# Shaping a minibinder against a NusA N-terminal domain

The target is a NusA N-terminal domain-containing protein from Coprobacillaceae, possibly just one domain of it. The binder is a 67-residue minibinder.

Target sequence: MASNRKFMSALNALCEEKGIEKDVFLEMLKESIAKAYKKNYMVPEANVRVEINEKTGKIRLFEIRTVVDDLEDEDLEVSLDEAHDINPNYQVGDIVETESDVD

Starting binder: SEEEEEEVAEELLELAEEESGEGRRIVAEAKLDAFRKMMELFRDDPEKQDKIIEIFRAMIEDVREEN

This is the structural model for those sequences.
Amino acid sequence: MASNRKFMSALNALCEEKGIEKDVFLEMLKESIAKAYKKNYMVPEANVRVEINEKTGKIRLFEIRTVVDDLEDEDLEVSLDEAHDINPNYQVGDIVETESDVD
Amino acid sequence: SEEEEEEVAEELLELAEEESGEGRRIVAEAKLDAFRKMMELFRDDPEKQDKIIEIFRAMIEDVREEN
């Protein structure tokens, strides 16, 4: 996104000039994105990991689920059959990350 | 100052309400939440609070200029 690239450039410049720790700021932003995503698409208990490219501002978001043999909650779990479509070596209890399109 | 903090928060809220795409709205909502968290984290450090306000104002101006 064009605005994200300009935001990252402004952040980099001001952090260098004003002495704010960029990593602290970025971690808070990642936490806020994960929170907003779960609020809109999943449940608060869901596990989401967010990456932000420090040069481009590109946001990548990953839904994190546990492989189970008896699926009860699609926001927290993925069936063994579904996991095997991704990688046949997955076993019950393994963690699967699935990228979501947040842009 | 608290007045400047509320002005930035209100502008960020306005930007989030103006977004029509769900992905862009989520990112805009996250920016407001991050701003408030940063201001609370540095509530005892007015110098850093001023810097945070400056960063978010620069972002807001950039978005407004593109529209």

The site is mostly helical. The binder's second helix lies along the target's stretch from Phe25 to Tyr41, while its third meets the stretch from Lys6 to Ile20. Nothing here has been tested in the lab: all structures and effects on binding are computed.

Each trial modifies the reference, the best design so far, which begins as the starting binder.

## Trial 1

The change is tryptophan in place of the binder's Met59, which rests against target Phe7. Against the reference, it is predicted to leave binding about the same, and it is not kept. Tryptophan retains that contact and hydrogen-bonds to target Asn4, but lost bonds to target Asn40 and Ser32 may offset the gain.

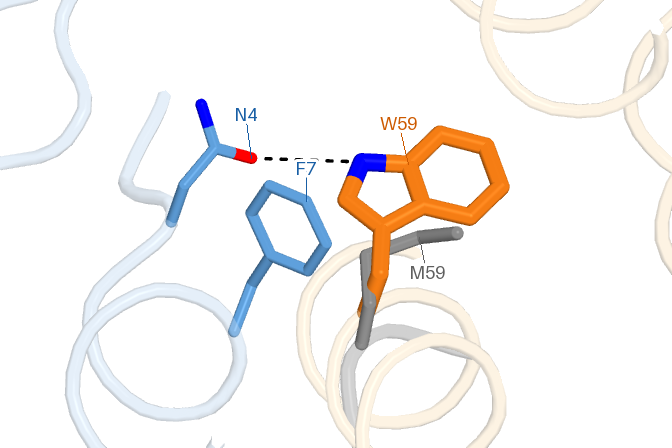
Tryptophan in place of Met59 near target Asn4 and Phe7, with the old side chain gray, the new one orange and target residues blue. Only one of the repeated predictions is pictured each time, with dashes for its possible hydrogen bonds; only those that persist from model to model count as bonds in the text.

## Trial 2

Arginine goes in place of the binder's Ile26, which nestles among target Ala36, Tyr37, Asn40 and Tyr41. This is predicted to be detrimental to binding, and no reliable complex emerges. A long, charged side chain probably fits poorly in this partly aromatic pocket.

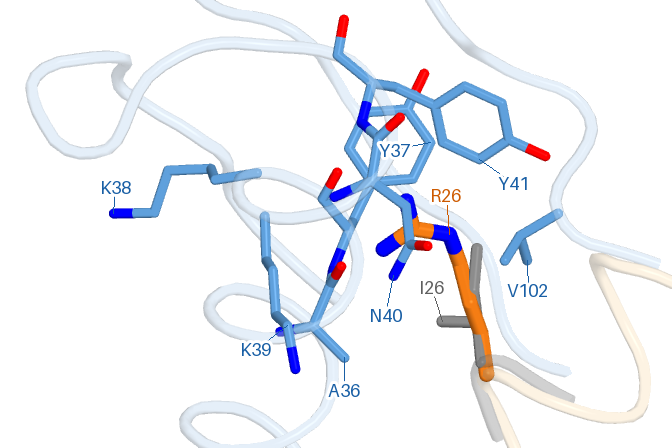
Arginine in place of Ile26, with target residues Ala36 through Tyr41.

## Trial 3

The binder takes aspartate in place of Leu41, which contacts target Met28, and glutamate in place of Lys51, which touches target Lys18 and Ile20 and hydrogen-bonds to the former's backbone. It is predicted to engage the target about as tightly as the reference, which stands. Aspartate only grazes Met28, and glutamate meets target Leu14. Gains and losses elsewhere may cancel, but neither original side chain looks essential.

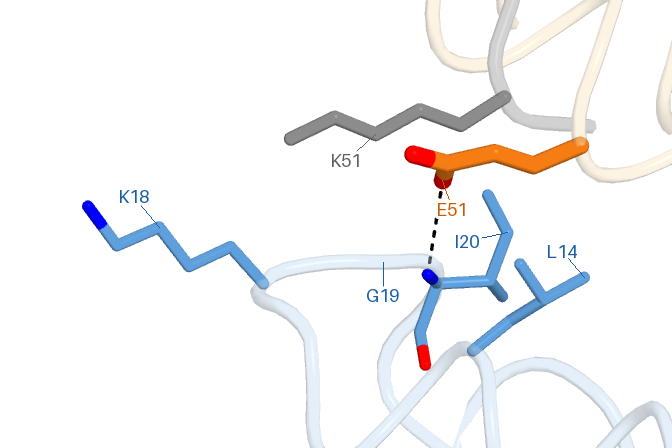
Glutamate in place of Lys51, with target Leu14, Lys18, Gly19 and Ile20.

## Trial 4

Here lysine stands in place of the binder's Ala30, which sits against target Ser32 and Ile33. The prediction is a much poorer binder, with no dependable placement on the target. The helices probably approach too closely here to admit a long side chain.

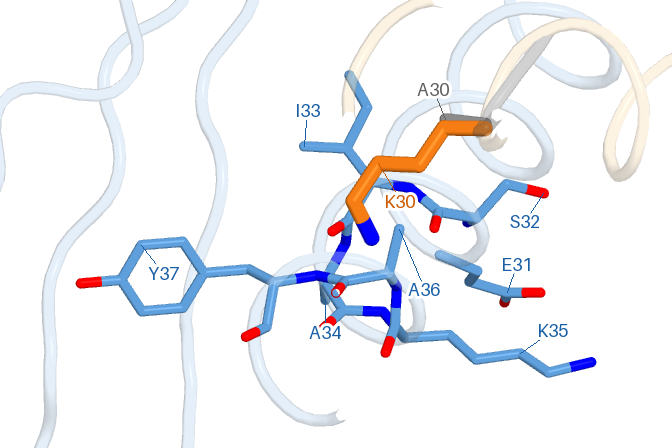
Lysine in place of Ala30, with target residues Glu31 through Tyr37.

## Trial 5

The binder receives isoleucine in place of Arg25, valine in place of Ile26, proline in place of Ala34 and glutamine in place of Lys51. The old residues contact, respectively, the target's Asn40, Tyr37 pocket, Leu29 and Ser32, and Lys18 and Ile20. The set is predicted to be highly detrimental, leaving the pose uncertain. Proline, which disrupts helices, is the natural suspect, though it is not tested alone.

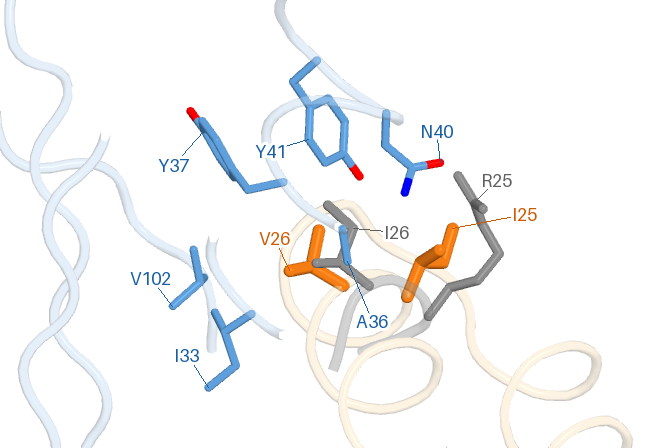
Valine in place of Ile26 and isoleucine in place of Arg25, with target Ala36, Tyr37, Asn40 and Tyr41.

## Trial 6

The sole change is isoleucine in place of the binder's Leu41, the neighbor of target Met28. This variant is expected to bind less tightly than the reference and has no trustworthy pose. The contacts offer no explanation, although isoleucine's branching near the backbone may suit the helix less well.

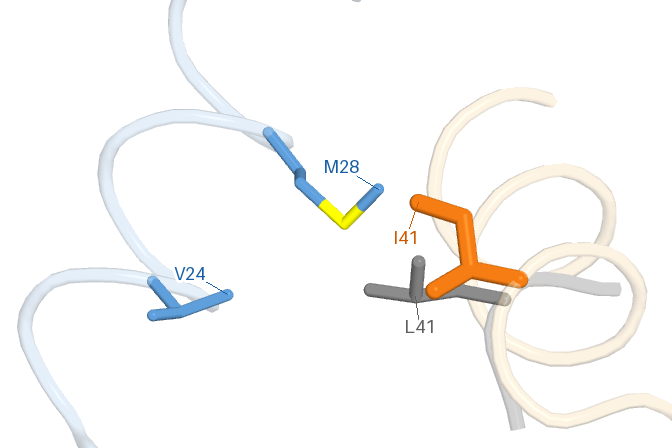
Isoleucine in place of Leu41, with target Val24 and Met28.

## Trial 7

Isoleucine goes in place of both Glu29 and Lys37 of the binder. The glutamate skims target Ala36, Lys39 and Asn40, while the lysine lies near the like-charged target Lys35. The pair is predicted to make a poorer binder, without a settled pose. Any relief from repulsion may be outweighed by setting hydrophobic groups beside polar ones.

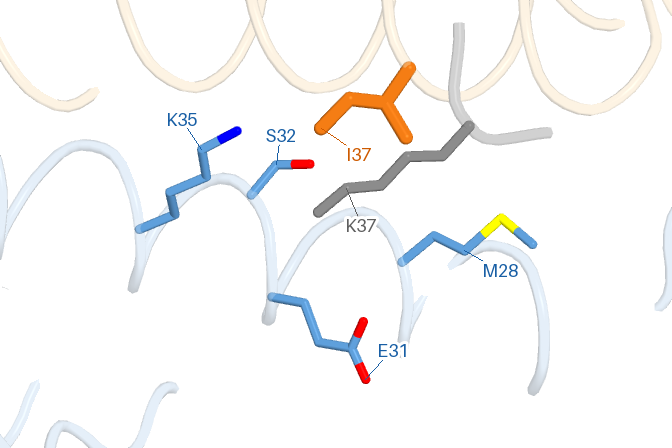
Isoleucine in place of Lys37, with target Met28, Glu31, Ser32 and Lys35.

## Trial 8

The binder takes isoleucine in place of Glu22, threonine in place of Ile26, and leucine in place of both Val27 and Met38. Beforehand, Glu22 hydrogen-bonds to target Tyr41, Ile26 fills the adjoining pocket, Val27 touches target Ile59, and Met38 lies on target Phe25 and Met28. The combination is predicted to benefit binding and becomes the reference.

Ile22 now leans on target Asn40 and Tyr41, and the binder's Gly23 backbone hydrogen-bonds to that tyrosine. Thr26 occupies the pocket and bonds to Asn40, while Arg25 loses its bond there. Leu38 preserves methionine's contacts, and Leu27 only brushes Ile59. A better match around the tyrosines is plausible, but no single change can be credited.

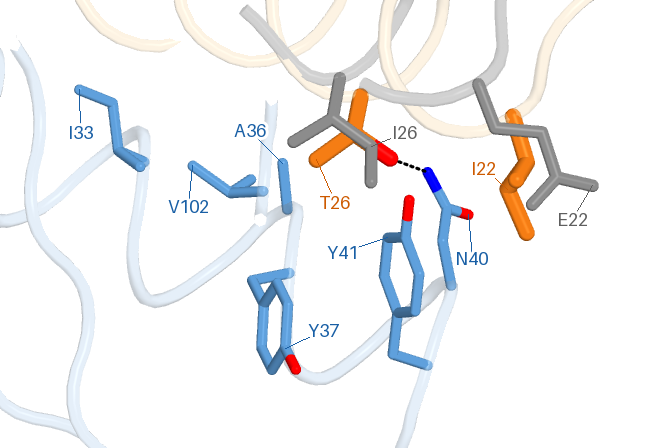
Threonine in place of Ile26 and isoleucine in place of Glu22, with target Ala36, Tyr37, Asn40 and Tyr41.

## Trial 9

The changes are leucine in place of the binder's Glu29, now paired with target Lys39 and Asn40, and arginine in place of Ala34, which meets target Leu29 and Ser32. The variant is predicted to bind far less tightly, and its position is unresolved. Leucine cannot supply glutamate's polar bonds, and arginine probably crowds a tight spot.

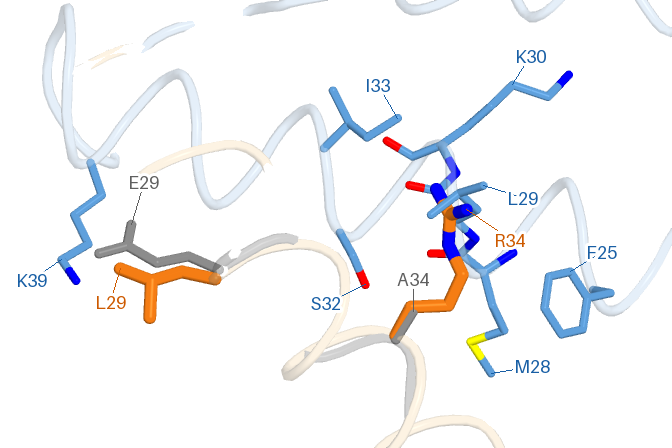
Arginine in place of Ala34 and leucine in place of Glu29, with target Leu29, Ser32, Ile33 and Lys39.

## Trial 10

The binder gets aspartate in place of Ile22, isoleucine in place of Arg25, leucine in place of Asp33 and lysine in place of Glu54. Ile22 covers target Asn40 and Tyr41, Asp33 bonds to target Ser32 and Lys35, Glu54 grazes target Leu14, and Arg25 has no stable partner. A much poorer binder is predicted, with no credible pose. Losing Asp33's polar bonds or Ile22's packing could each contribute.

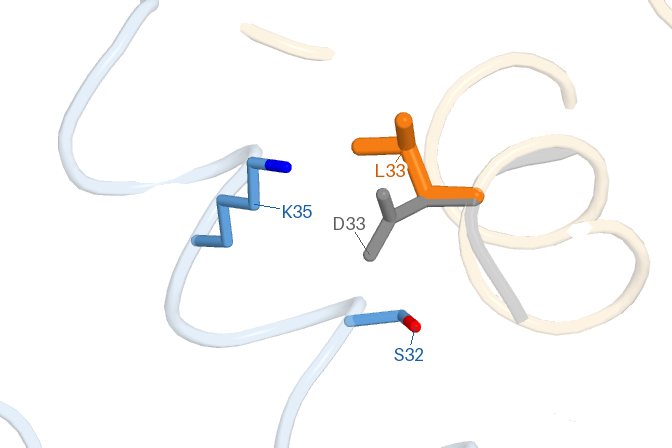
Leucine in place of Asp33, with target Ser32 and Lys35.

## Trial 11

This trial puts lysine in place of the binder's Leu41 and glutamine in place of Glu66, which lightly touch target Val24 and Met28, and Ala2 and Ser3, respectively. The pair is predicted to help binding and is carried forward. Lys41 remains peripheral, while Gln66 hydrogen-bonds to the backbone of target Ser3. The binder's Leu27, Ile52 and Ile55 gain packing as Lys51 loses some, so the benefit may partly reflect a small repositioning.

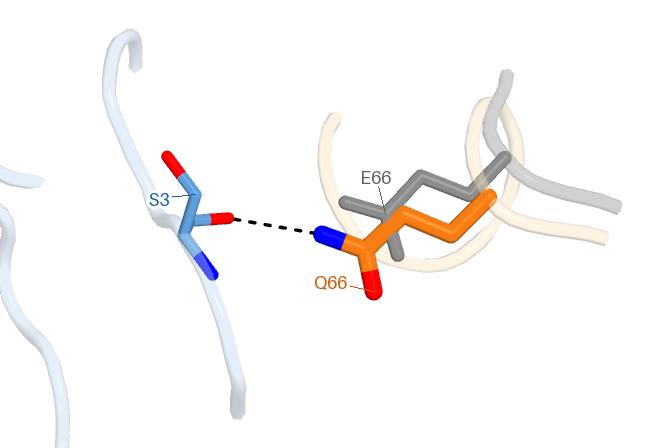
Glutamine in place of Glu66, with target Ser3.

## Trial 12

The binder has arginine in place of Lys31, which has no lasting target contact, and alanine in place of Asp33, the partner of target Ser32 and Lys35. It is expected to hold the target far less tightly than the reference, and no firm pose is found. Alanine can form neither aspartate's hydrogen bond nor its salt bridge, making it the likelier cause.

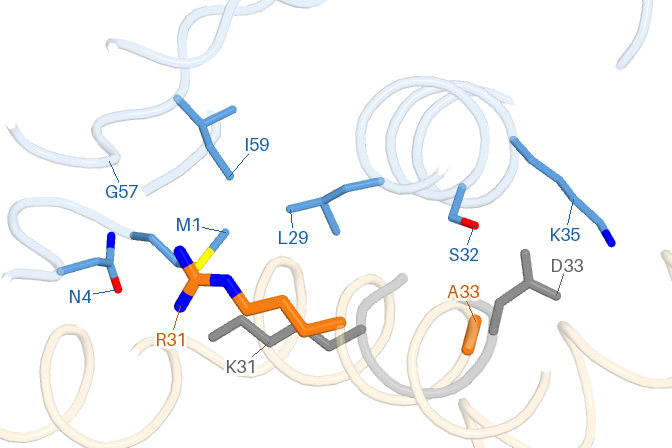
Alanine in place of Asp33 and arginine in place of Lys31, with target Leu29, Ser32, Lys35 and Ile59.

## Trial 13

The binder takes glycine in place of Ala30, leucine in place of Phe42, isoleucine in place of Lys48 and leucine in place of Glu65. Ala30 abuts target Ser32 and Ile33, Phe42 and Lys48 both touch target Ile20, and Glu65 pairs with target Lys6. The predicted result is a far poorer binder whose docking is unclear. Disturbed packing around Ile20 and the lost salt bridge are possible reasons.

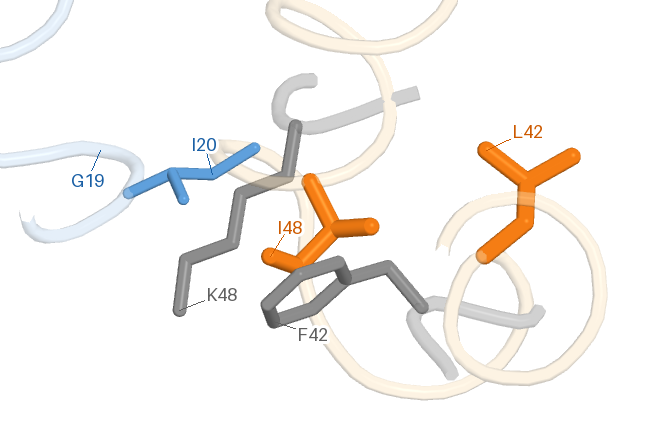
Isoleucine in place of Lys48 and leucine in place of Phe42, with target Gly19 and Ile20.

## Trial 14

The binder changes are glutamine in place of Arg24, methionine in place of Lys37, valine in place of Ile55 and aspartate in place of Glu61. Arg24 and Glu61 form salt bridges with target Asp103 and Lys6, Lys37 touches target Met28, and Ile55 sits among target Phe7, Ala10, Leu11, Leu14 and Phe25. Together they are predicted to harm binding greatly.

Met37 keeps the Met28 contact, but both salt bridges vanish and Val55 no longer reaches Leu11. These conservative-looking changes probably add up through lost charge and reach.

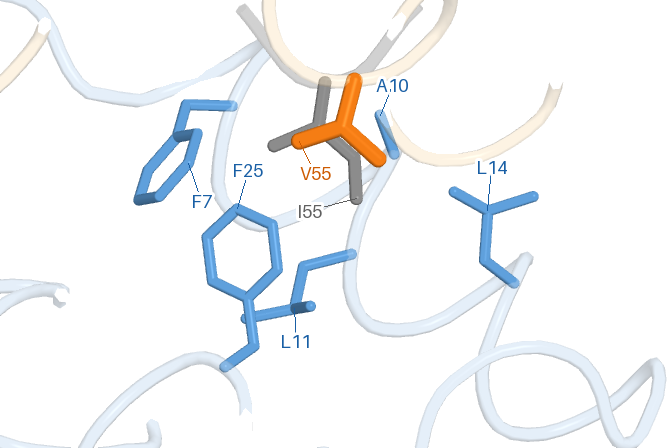
Valine in place of Ile55, with target Phe7, Ala10, Leu11, Leu14 and Phe25.

## Trial 15

Glycine goes in place of the binder's Ala30, against target Ser32 and Ile33, and arginine in place of Lys37, beside target Met28 and Lys35. This variant is predicted to bind more tightly and becomes the reference.

Arg37 retains Met28 and adds a salt bridge to target Glu31 and a hydrogen bond to Ser32, probably thanks to its broad guanidinium group. Gly30 makes only faint contact, and its own contribution is unknown. Still, glycine alone seems unlikely to explain trial 13.

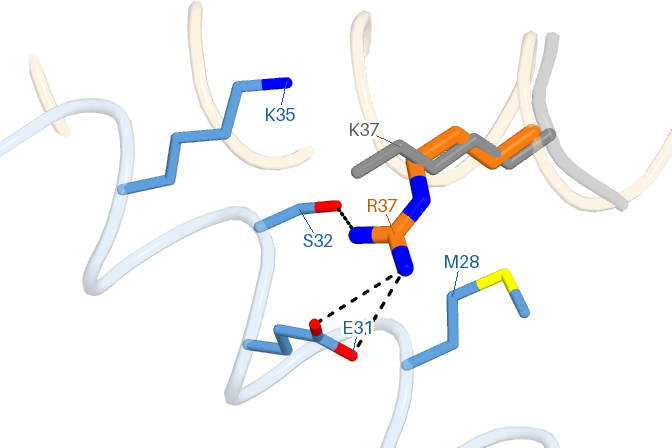
Arginine in place of Lys37, with target Met28, Glu31, Ser32 and Lys35.

## Trial 16

The binder receives tryptophan in place of Ile22, on target Tyr41, and asparagine in place of Leu27, which contacts target Ile33, Ile59 and Val102. This is predicted to leave a much poorer binder, with no convincing complex. Asparagine likely suits that hydrophobic patch badly, and tryptophan may be too bulky.

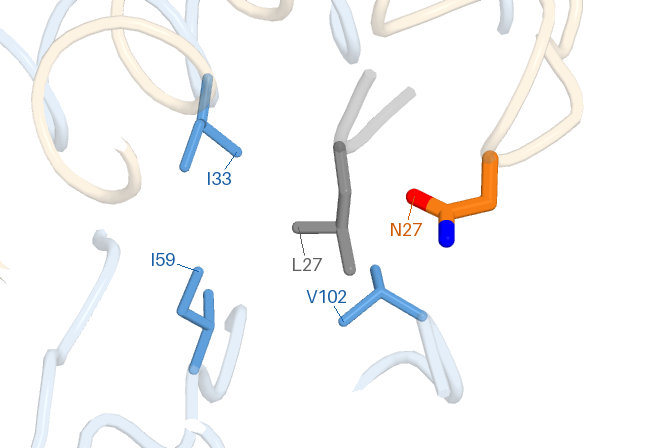
Asparagine in place of Leu27, with target Ile33, Ile59 and Val102.

## Trial 17

Arginine stands in place of the binder's Leu38, which lies against target Phe25 and Met28. The change is predicted to be strongly detrimental, and the pose becomes unreliable. It probably buries a charge on a nonpolar surface that accommodates both methionine and leucine.

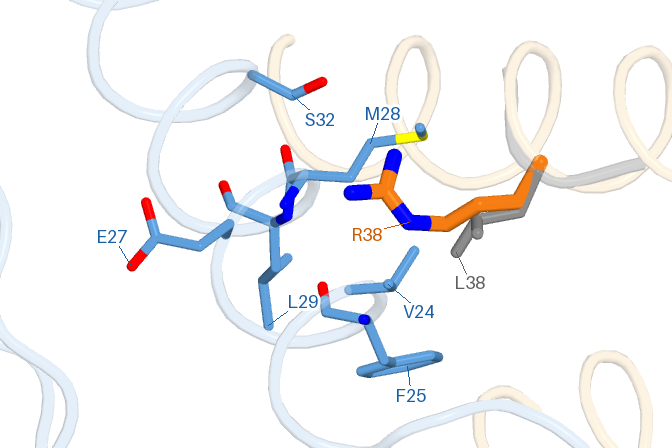
Arginine in place of Leu38, with target Val24, Phe25, Met28 and Leu29.

## Trial 18

The change is alanine in place of the binder's Lys51, which now touches target Leu14 and Gly19. The variant is predicted to engage the target more tightly than the reference, and it is kept. Ala51 rests against target Lys18. Removing a long, positive side chain may ease crowding or repulsion there, although glutamate brought no net gain within trial 3's pair.

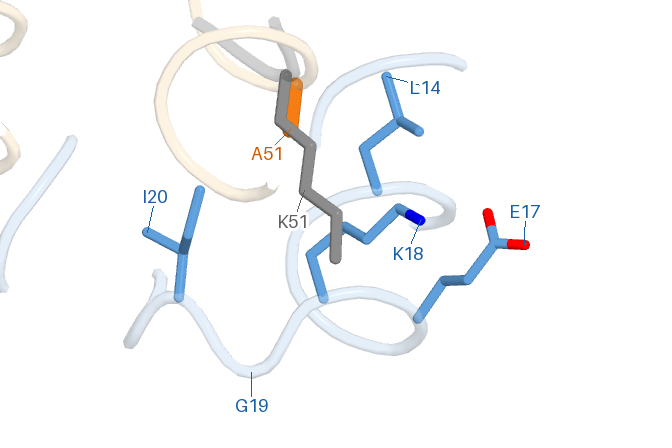
Alanine in place of Lys51, with target Leu14, Glu17, Lys18, Gly19 and Ile20.

## What this target wants from a binder

The best design combines the changes from trials 8, 11, 15 and 18. It is predicted to bind far better than the starting binder, with a confidently modelled interface.

Final binder: SEEEEEEVAEELLELAEEESGIGRRTLAEGKLDAFRRLMEKFRDDPEKQDAIIEIFRAMIEDVREQN

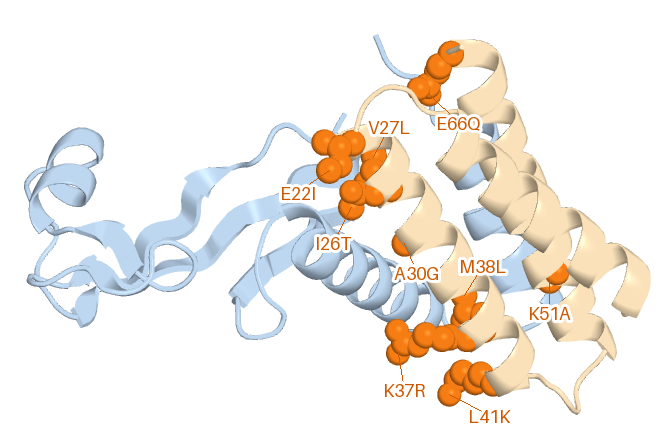
The whole final complex, with the target pale blue, the binder pale orange and side chains that differ from the start as orange spheres.

The predictions favor a hydrophobic center, with binder Leu38 on target Phe25 and Met28, Ile55 among target Phe7, Leu11 and Leu14, and Leu27 against target Ile33, Ile59 and Val102. By the target's Tyr37, Asn40 and Tyr41, they favor compact side chains such as the binder's Ile22 and Thr26. Binder positions 30 and 34 appear to need small residues, and alanine suits position 51.

Around that center, the predictions favor matched polar partners: binder Asp33 for target Ser32 and Lys35, Arg37 for target Glu31, Glu29 for target Asn40, Glu61 and Glu65 for target Lys6, and Gln66 for the backbone of target Ser3. Many of these preferences come from grouped changes and remain tentative.

The clearest things to avoid, each tested alone, are long positive side chains at binder positions 26, 30 and 38, and isoleucine at 41. The grouped trials also argue against a mid-helix proline and against trading well-paired charges for nonpolar side chains.